# Fitting a helical minibinder to MTH_224

The starting design is a four-helix, 92-residue minibinder set against the largely helical surface of UPF0058 protein MTH_224 from Methanothermobacter thermautotrophicus. All structures and effects on binding described here are computed estimates, not measurements.

Target sequence: MYKDEMIQLHQFLVYVLKYLENGYDIKDECEEYFSLNISPHHIHRTKAEHKYAIFVLSSAISEILARKEGNNLPPNVVNGLSELARRSRKEVVKMEARLEAK

Starting binder sequence: NSSKAIKEFLAFLQKNEDDVDAIEKYFSNYIVDVKLILKEFTKLAKKVQKKKEKRKKKGDDDDDDEEIEEEFLKALYKLLKRVALTVKKNNQ

A model of the two together, with the target as the first chain:
Amino acid sequence: MYKDEMIQLHQFLVYVLKYLENGYDIKDECEEYFSLNISPHHIHRTKAEHKYAIFVLSSAISEILARKEGNNLPPNVVNGLSELARRSRKEVVKMEARLEAK
Amino acid sequence: NSSKAIKEFLAFLQKNEDDVDAIEKYFSNYIVDVKLILKEFTKLAKKVQKKKEKRKKKGDDDDDDEEIEEEFLKALYKLLKRVALTVKKNNQ
């Protein structure tokens, strides 16, 4: 998947998150995403960083949906997306360590 | 084409990002339901977890998680493409 496609997907998920914010306090679910300081307009960020942001967003969206009635999102599904976010974080940390060792 | 439709759709969302009513009116006019987007997202999340449990049950290596990640990302991008094309088609 190309970096430009990752950025487009990142932007789409930010929209979905903003839509879910309408009428609900989602501050706790979104805290990790906003703490990243990685946004879709940060085109200088790496593909791995945008992927990490996408999985953090996906995990946050799943937590919000699991909280809302009428959605059938069991805890193991939510935890599965959180695991993908943790895996992506490790990749970004490894890349940062390689660049600093230069 | 789908690339142009995606760019136009995302440009609209970015331009109106703080005006939820404008976005909702836009979607209502073009028969795009955000609830459908969320339903498809839910299906994808369940599919990912089911696949991970299957691989874990067989004792597969965690390195196969890269395939699961790529499948999720591609499926999400396909959803974005479908939404953008639906909006463009209905906007004509």

Binder helices 1 and 2 lie along the target stretch from Q8 to N22, which displays the aromatic rings of F12, Y15 and Y19. Helices 3 and 4 place binder F41 and F72 against a mostly nonpolar surface that includes target F55, I61, L65 and L81. Nearby, charged binder side chains meet target K51, E83 and R87.

Each design is built on the baseline, the best design so far, and compared with it. Swaps always refer to binder residues.

## 1. F41S + F72N + K74V

This change is predicted to decrease the binder's affinity sharply, and the baseline stays. Originally, binder F41 rests against target S58, I61, S62, L65 and L81, and binder F72 against target F55, S58 and L81. The variant cannot be placed reliably on the target at all. Since binder K74 has no stable contact to lose, the likely cause is the replacement of large hydrophobic rings by small polar groups.

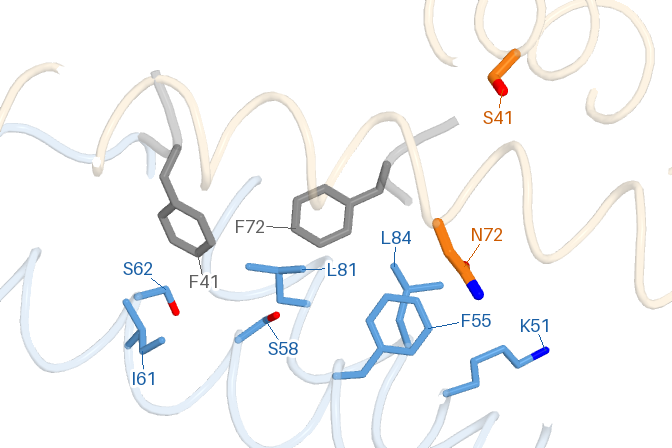
F41S and F72N near target F55, S58, I61 and L81, with old side chains gray, new ones orange and target residues blue. In every panel, a dashed line is a polar contact in that particular model; the text counts only contacts that most of the models share.

## 2. K52L + D65I

Predicted binding is enhanced in this mutant, which becomes the baseline. Binder K52 gives up a salt bridge to target E83 and a hydrogen bond to the backbone of target G80, and leucine lies against both residues instead. At binder position 65, isoleucine keeps the contact with target R87 while removing a negative charge close to target E83. Less repulsion and more nonpolar contact plausibly outweigh the lost bonds, though neither swap is tested alone.

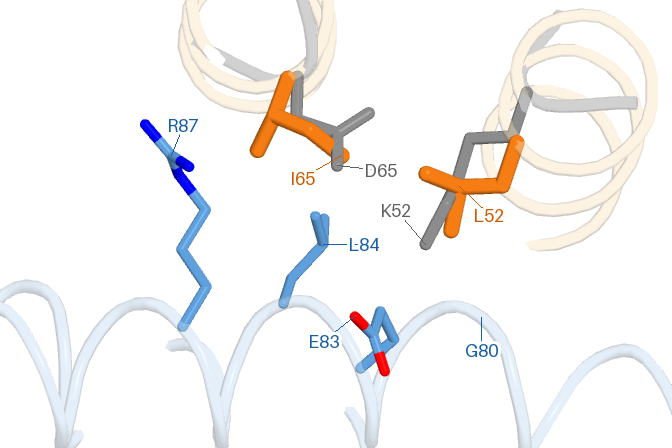
K52L and D65I beside target G80, E83, L84 and R87.

## 3. I23V + L80A

Swapping in I23V + L80A is expected to leave an about equally good binder, so the baseline stands. Binder I23 only grazes target Y15, and valine makes no lasting contact. Binder A80 no longer reaches target Q8 but still meets target F12. The trimmed bulk appears to contribute little.

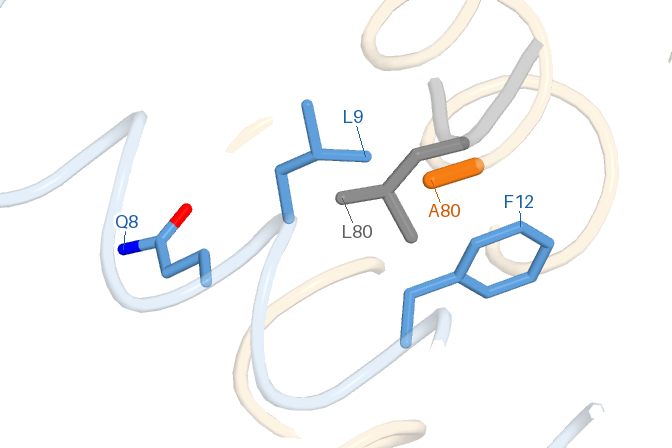
L80A beside target Q8, L9 and F12.

## 4. I23V + F27M + I31G + Q49A

Under these swaps, computed affinity moves far upward, and all four enter the baseline. Binder V23 and M27 both settle on target Y15, which their predecessors in the baseline scarcely engage. Binder A49 stays against target N76 and V77, giving up a hydrogen bond to the target backbone. Binder G31 makes no stable contact, but a flexible loop glycine may let the neighboring helices seat better. The gain belongs to the set as a whole.

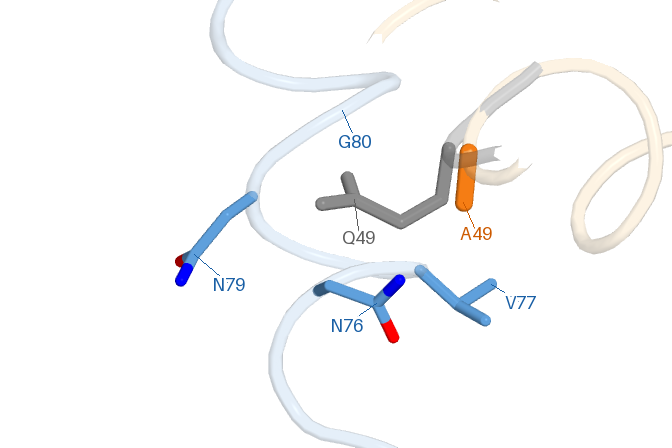
Q49A beside target N76, V77, N79 and G80.

## 5. V20Q + I65Q + E69W

This variant's modelled binding underperforms the baseline, and it is set aside. Binder W69 spreads over target K51, F55, L84, R87 and S88, but cannot form glutamate's salt bridge to target K51. Binder Q20 hydrogen-bonds to the backbone of target K18 and Y19, and binder Q65 to target R87. These additions may not repay the loss of a charge pair and of compact hydrophobic side chains.

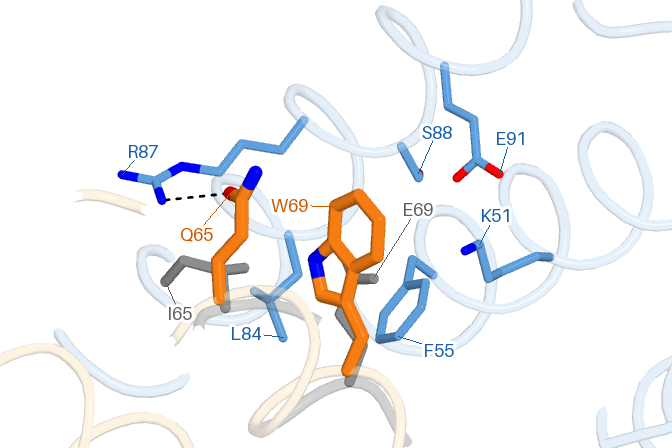
E69W and I65Q among target K51, F55, L84 and R87.

## 6. V20L + L52H + L76Y + Y77K

With these swaps, predicted affinity is decreased relative to the baseline, which stays. Binder K77 gains a salt bridge to target E5 but loses tyrosine's hydrogen bond to target Q8. Binder Y76 brings a hydroxyl among target L9, F12 and L13, bonding to the backbone of the last. Binder H52 loses target L84, and binder L20 loses target Y19 and N22. Added polarity on nonpolar surfaces may be part of the cost.

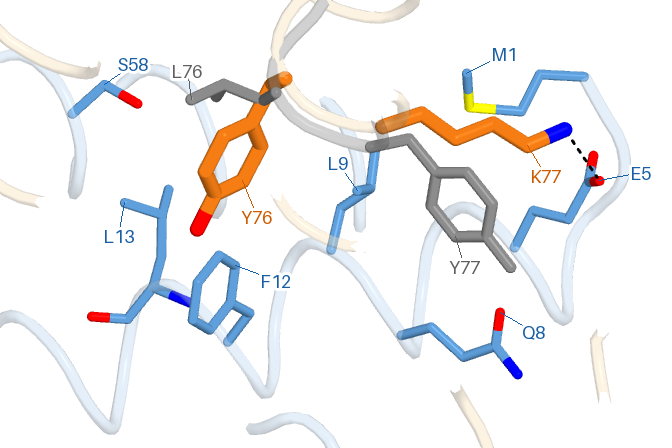
Y77K and L76Y near target E5, Q8, L9, F12 and L13.

## 7. K46A + L80A

The K46A + L80A change does not appreciably alter predicted affinity and is not kept. Binder A46 leaves target L73 and merely brushes target V77, while binder A80 again holds on to target F12. Neither long side chain seems essential.

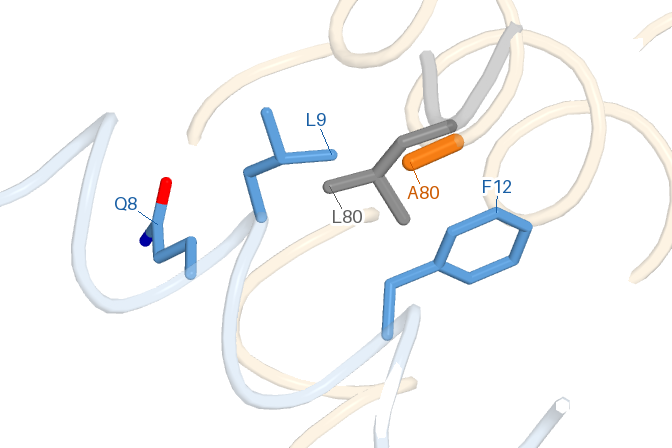
L80A with target Q8, L9 and F12.

## 8. V34P + T42A + K46A + V48Y

Computed binding is roughly preserved in this mutant, and the baseline is unchanged. Binder P34 keeps target Y19 but loses target Y15. The alanines only skim the target around its N71 to P74 loop, and binder Y48 loses valine's contacts with target L81 and L84. Such tolerance suggests that these are secondary contacts, or that small gains elsewhere offset them.

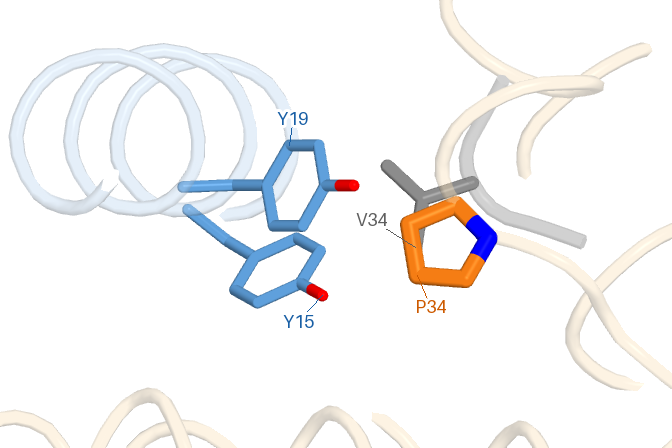
V34P beside target Y15 and Y19.

## 9. V34P + D61S + L80A

Swapping in this trio is predicted to leave a slightly weaker binder, so the baseline holds. As before, binder P34 retains target Y19 without Y15, and binder A80 retains target F12 without Q8. Binder position 61 lies in a loop and has no stable contact in either form. The contacts do not single out a cause for the small decline.

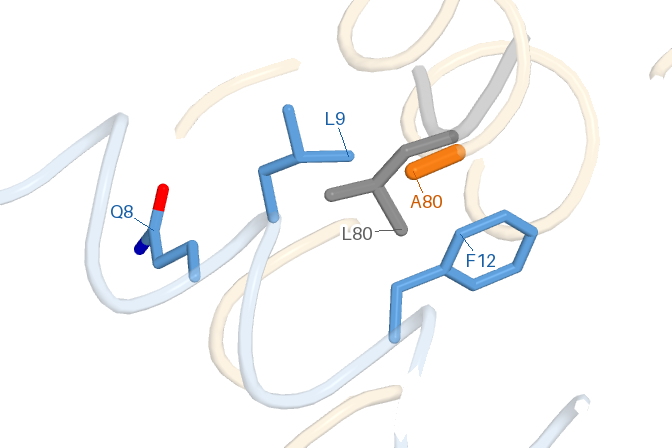
L80A facing target Q8, L9 and F12.

## 10. N29D + G31I + L52K + I65D

Under these swaps, modelled affinity moves far downward, and none is kept. Three of them restore starting residues. Binder K52 regains its salt bridge to target E83 but loses target L84, and binder D65 returns an acid to the same region. Binder positions 29 and 31 stay off the target, so any effect there is presumably indirect. The result agrees with designs 2 and 4 without showing which swap matters most.

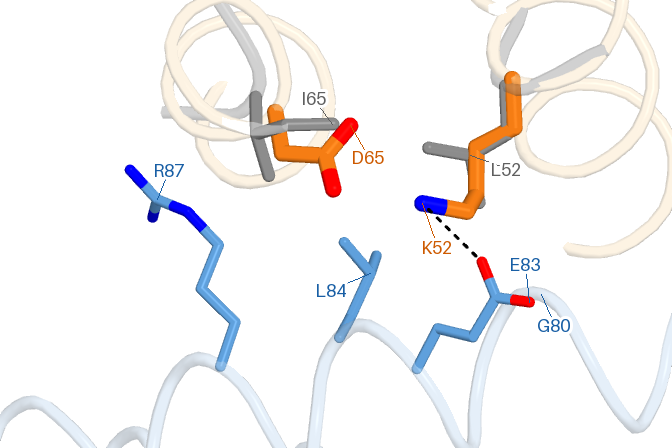
L52K and I65D beside target G80, E83, L84 and R87.

## 11. V20T + E24D + L73F + L80Y

In predicted binding, this variant falls short of the baseline and is dropped. Binder F73 adds target I54 to its neighbors, and binder Y80 adds target L9. However, the shorter binder D24 hardly reaches target Y19, binder T20 loses that ring, and binder F9 and L10 come off target F12. A looser hold on the target's aromatic stretch is a plausible explanation.

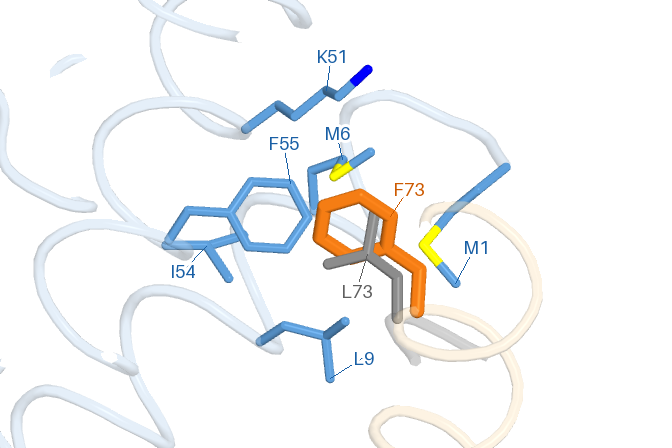
L73F among target M1, M6, K51, I54 and F55.

## 12. S28K + V34P + L80A

Here computed affinity is slightly increased relative to the baseline, and all three swaps are carried forward. Binder P34 and A80 meet target Y19 and F12 respectively, just as in design 9, which has D61S instead of S28K and fares slightly worse. Binder K28 has no stable target contact, so direct contacts do not explain this modest difference.

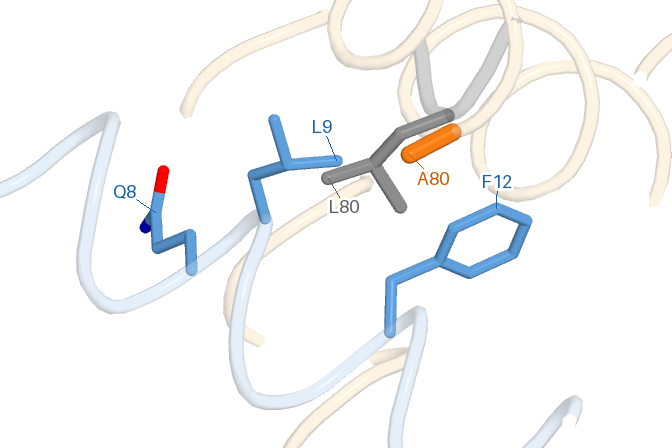
L80A next to target Q8, L9 and F12.

## 13. K46I + A49E

This change leaves predicted affinity about where it is, and the baseline remains. Binder I46 trades a hydrogen bond to the backbone of target N72, and contact with target L73, for nonpolar contact with target P74 and V77. Binder E49 adds a hydrogen bond to the backbone of target G80. Gains and losses seem to balance.

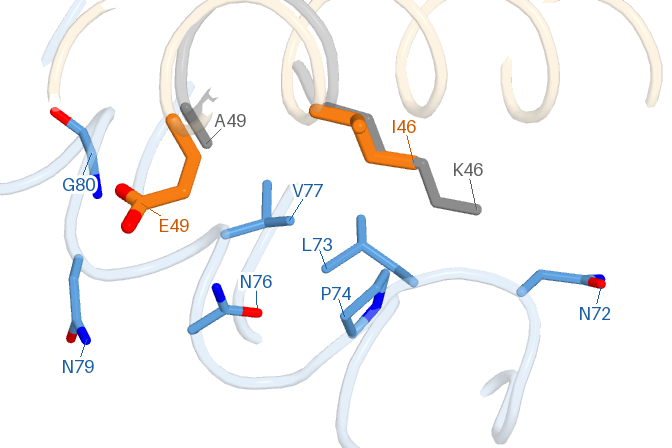
K46I and A49E near target N72, P74, N76, V77 and G80.

## 14. L52I + L73F + K74V

Modelled binding is essentially preserved in this mutant, which is not adopted. Binder I52 covers target G80 and L84 as leucine does. Binder F73 extends to target M1 and I54, while binder V74 retains only a faint touch on target M1. Similar hydrophobic residues appear interchangeable here, which hints that L73F is not the main liability in design 11.

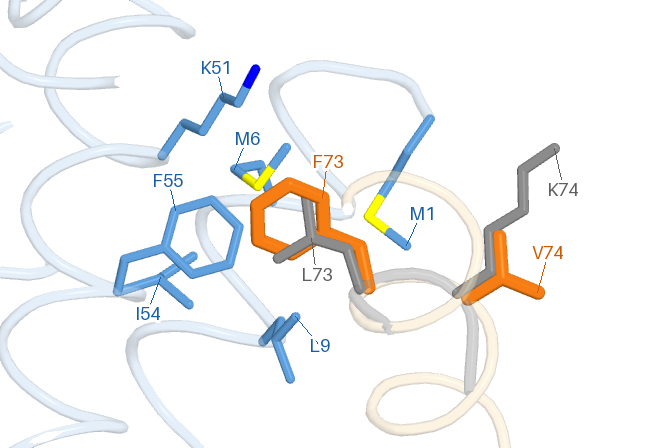
L73F and K74V near target M1, M6, L9, I54 and F55.

## 15. L10Y + V20W

Swapping in L10Y + V20W is expected to give a comparable binder, so the baseline stays. Binder Y10 keeps target Q8, Q11 and F12 as neighbors but loses its backbone hydrogen bond to target Q11. Binder W20 reaches target Y15 as binder L13 loses it. The larger rings seem to redistribute contact without a net benefit.

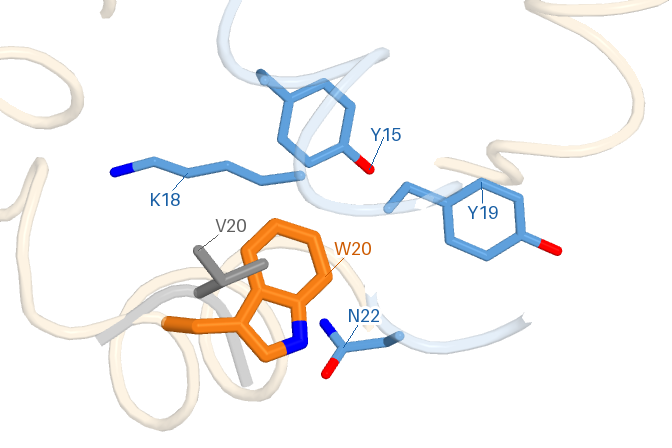
V20W near target Y15, K18, Y19 and N22, with the old binder laid onto the new pose.

## 16. M27I + K46L + I65E

Under these swaps, predicted affinity moves downward, and the baseline is retained. Binder I27 still meets target Y15, and binder L46 lies on target L73, P74 and V77. Binder E65 forms a salt bridge with target R87 but also sits close to the like charge of target E83. That repulsion is a reasonable suspect, although binder helix 1 loses contacts too.

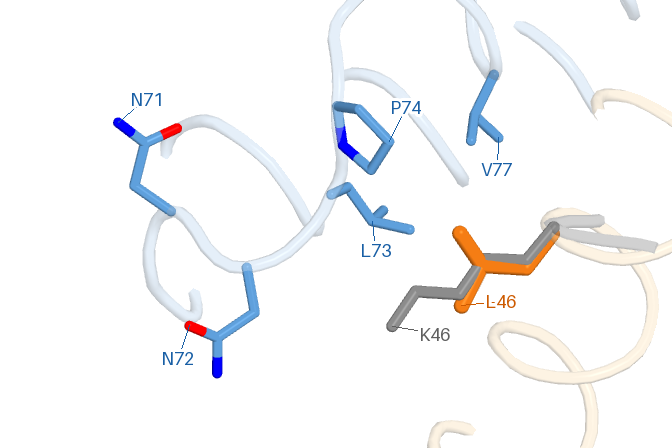
K46L beside target N72, L73, P74 and V77.

## What the target wants from a binder

The best design overall is design 12, which carries I23V + F27M + S28K + I31G + V34P + Q49A + K52L + D65I + L80A. It is predicted to bind far better than the start, with a confidently modelled interface.

Final binder sequence: NSSKAIKEFLAFLQKNEDDVDAVEKYMKNYGVDPKLILKEFTKLAKKVAKKLEKRKKKGDDDDDIEEIEEEFLKALYKLAKRVALTVKKNNQ

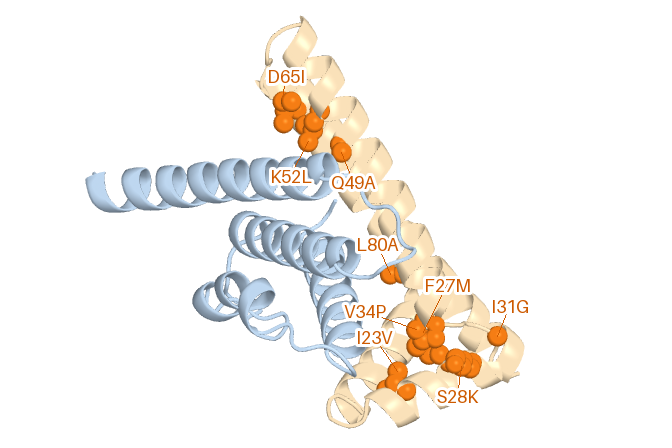
The final complex, with the target pale blue, the binder pale orange and side chains that differ from the start as orange spheres.

The predictions favor a hydrophobic center, with binder F41 and F72 against the target surface around F55, I61, L65 and L81, supported by leucine or phenylalanine at binder position 73. They also favor nonpolar cover for target F12, Y15 and Y19, supplied by binder residues such as F9, L10, V20, V23 and M27. Binder G31 and A49 belong to the largest single gain, though their separate roles are unresolved.

Along target G80 to R87, the favored designs have aliphatic side chains at binder positions 52 and 65. They also keep binder E69 paired with target K51, binder L76 on target L9, and binder Y77 bonded to target Q8. Binder position 46 accepts varied residues, and alanine suffices at binder position 80.

The predictions argue against small polar replacements for the central rings, and against acidic or polar residues at binder position 65, although these lessons come from grouped swaps. On this target, an extra salt bridge or a larger side chain does not by itself signal better predicted binding.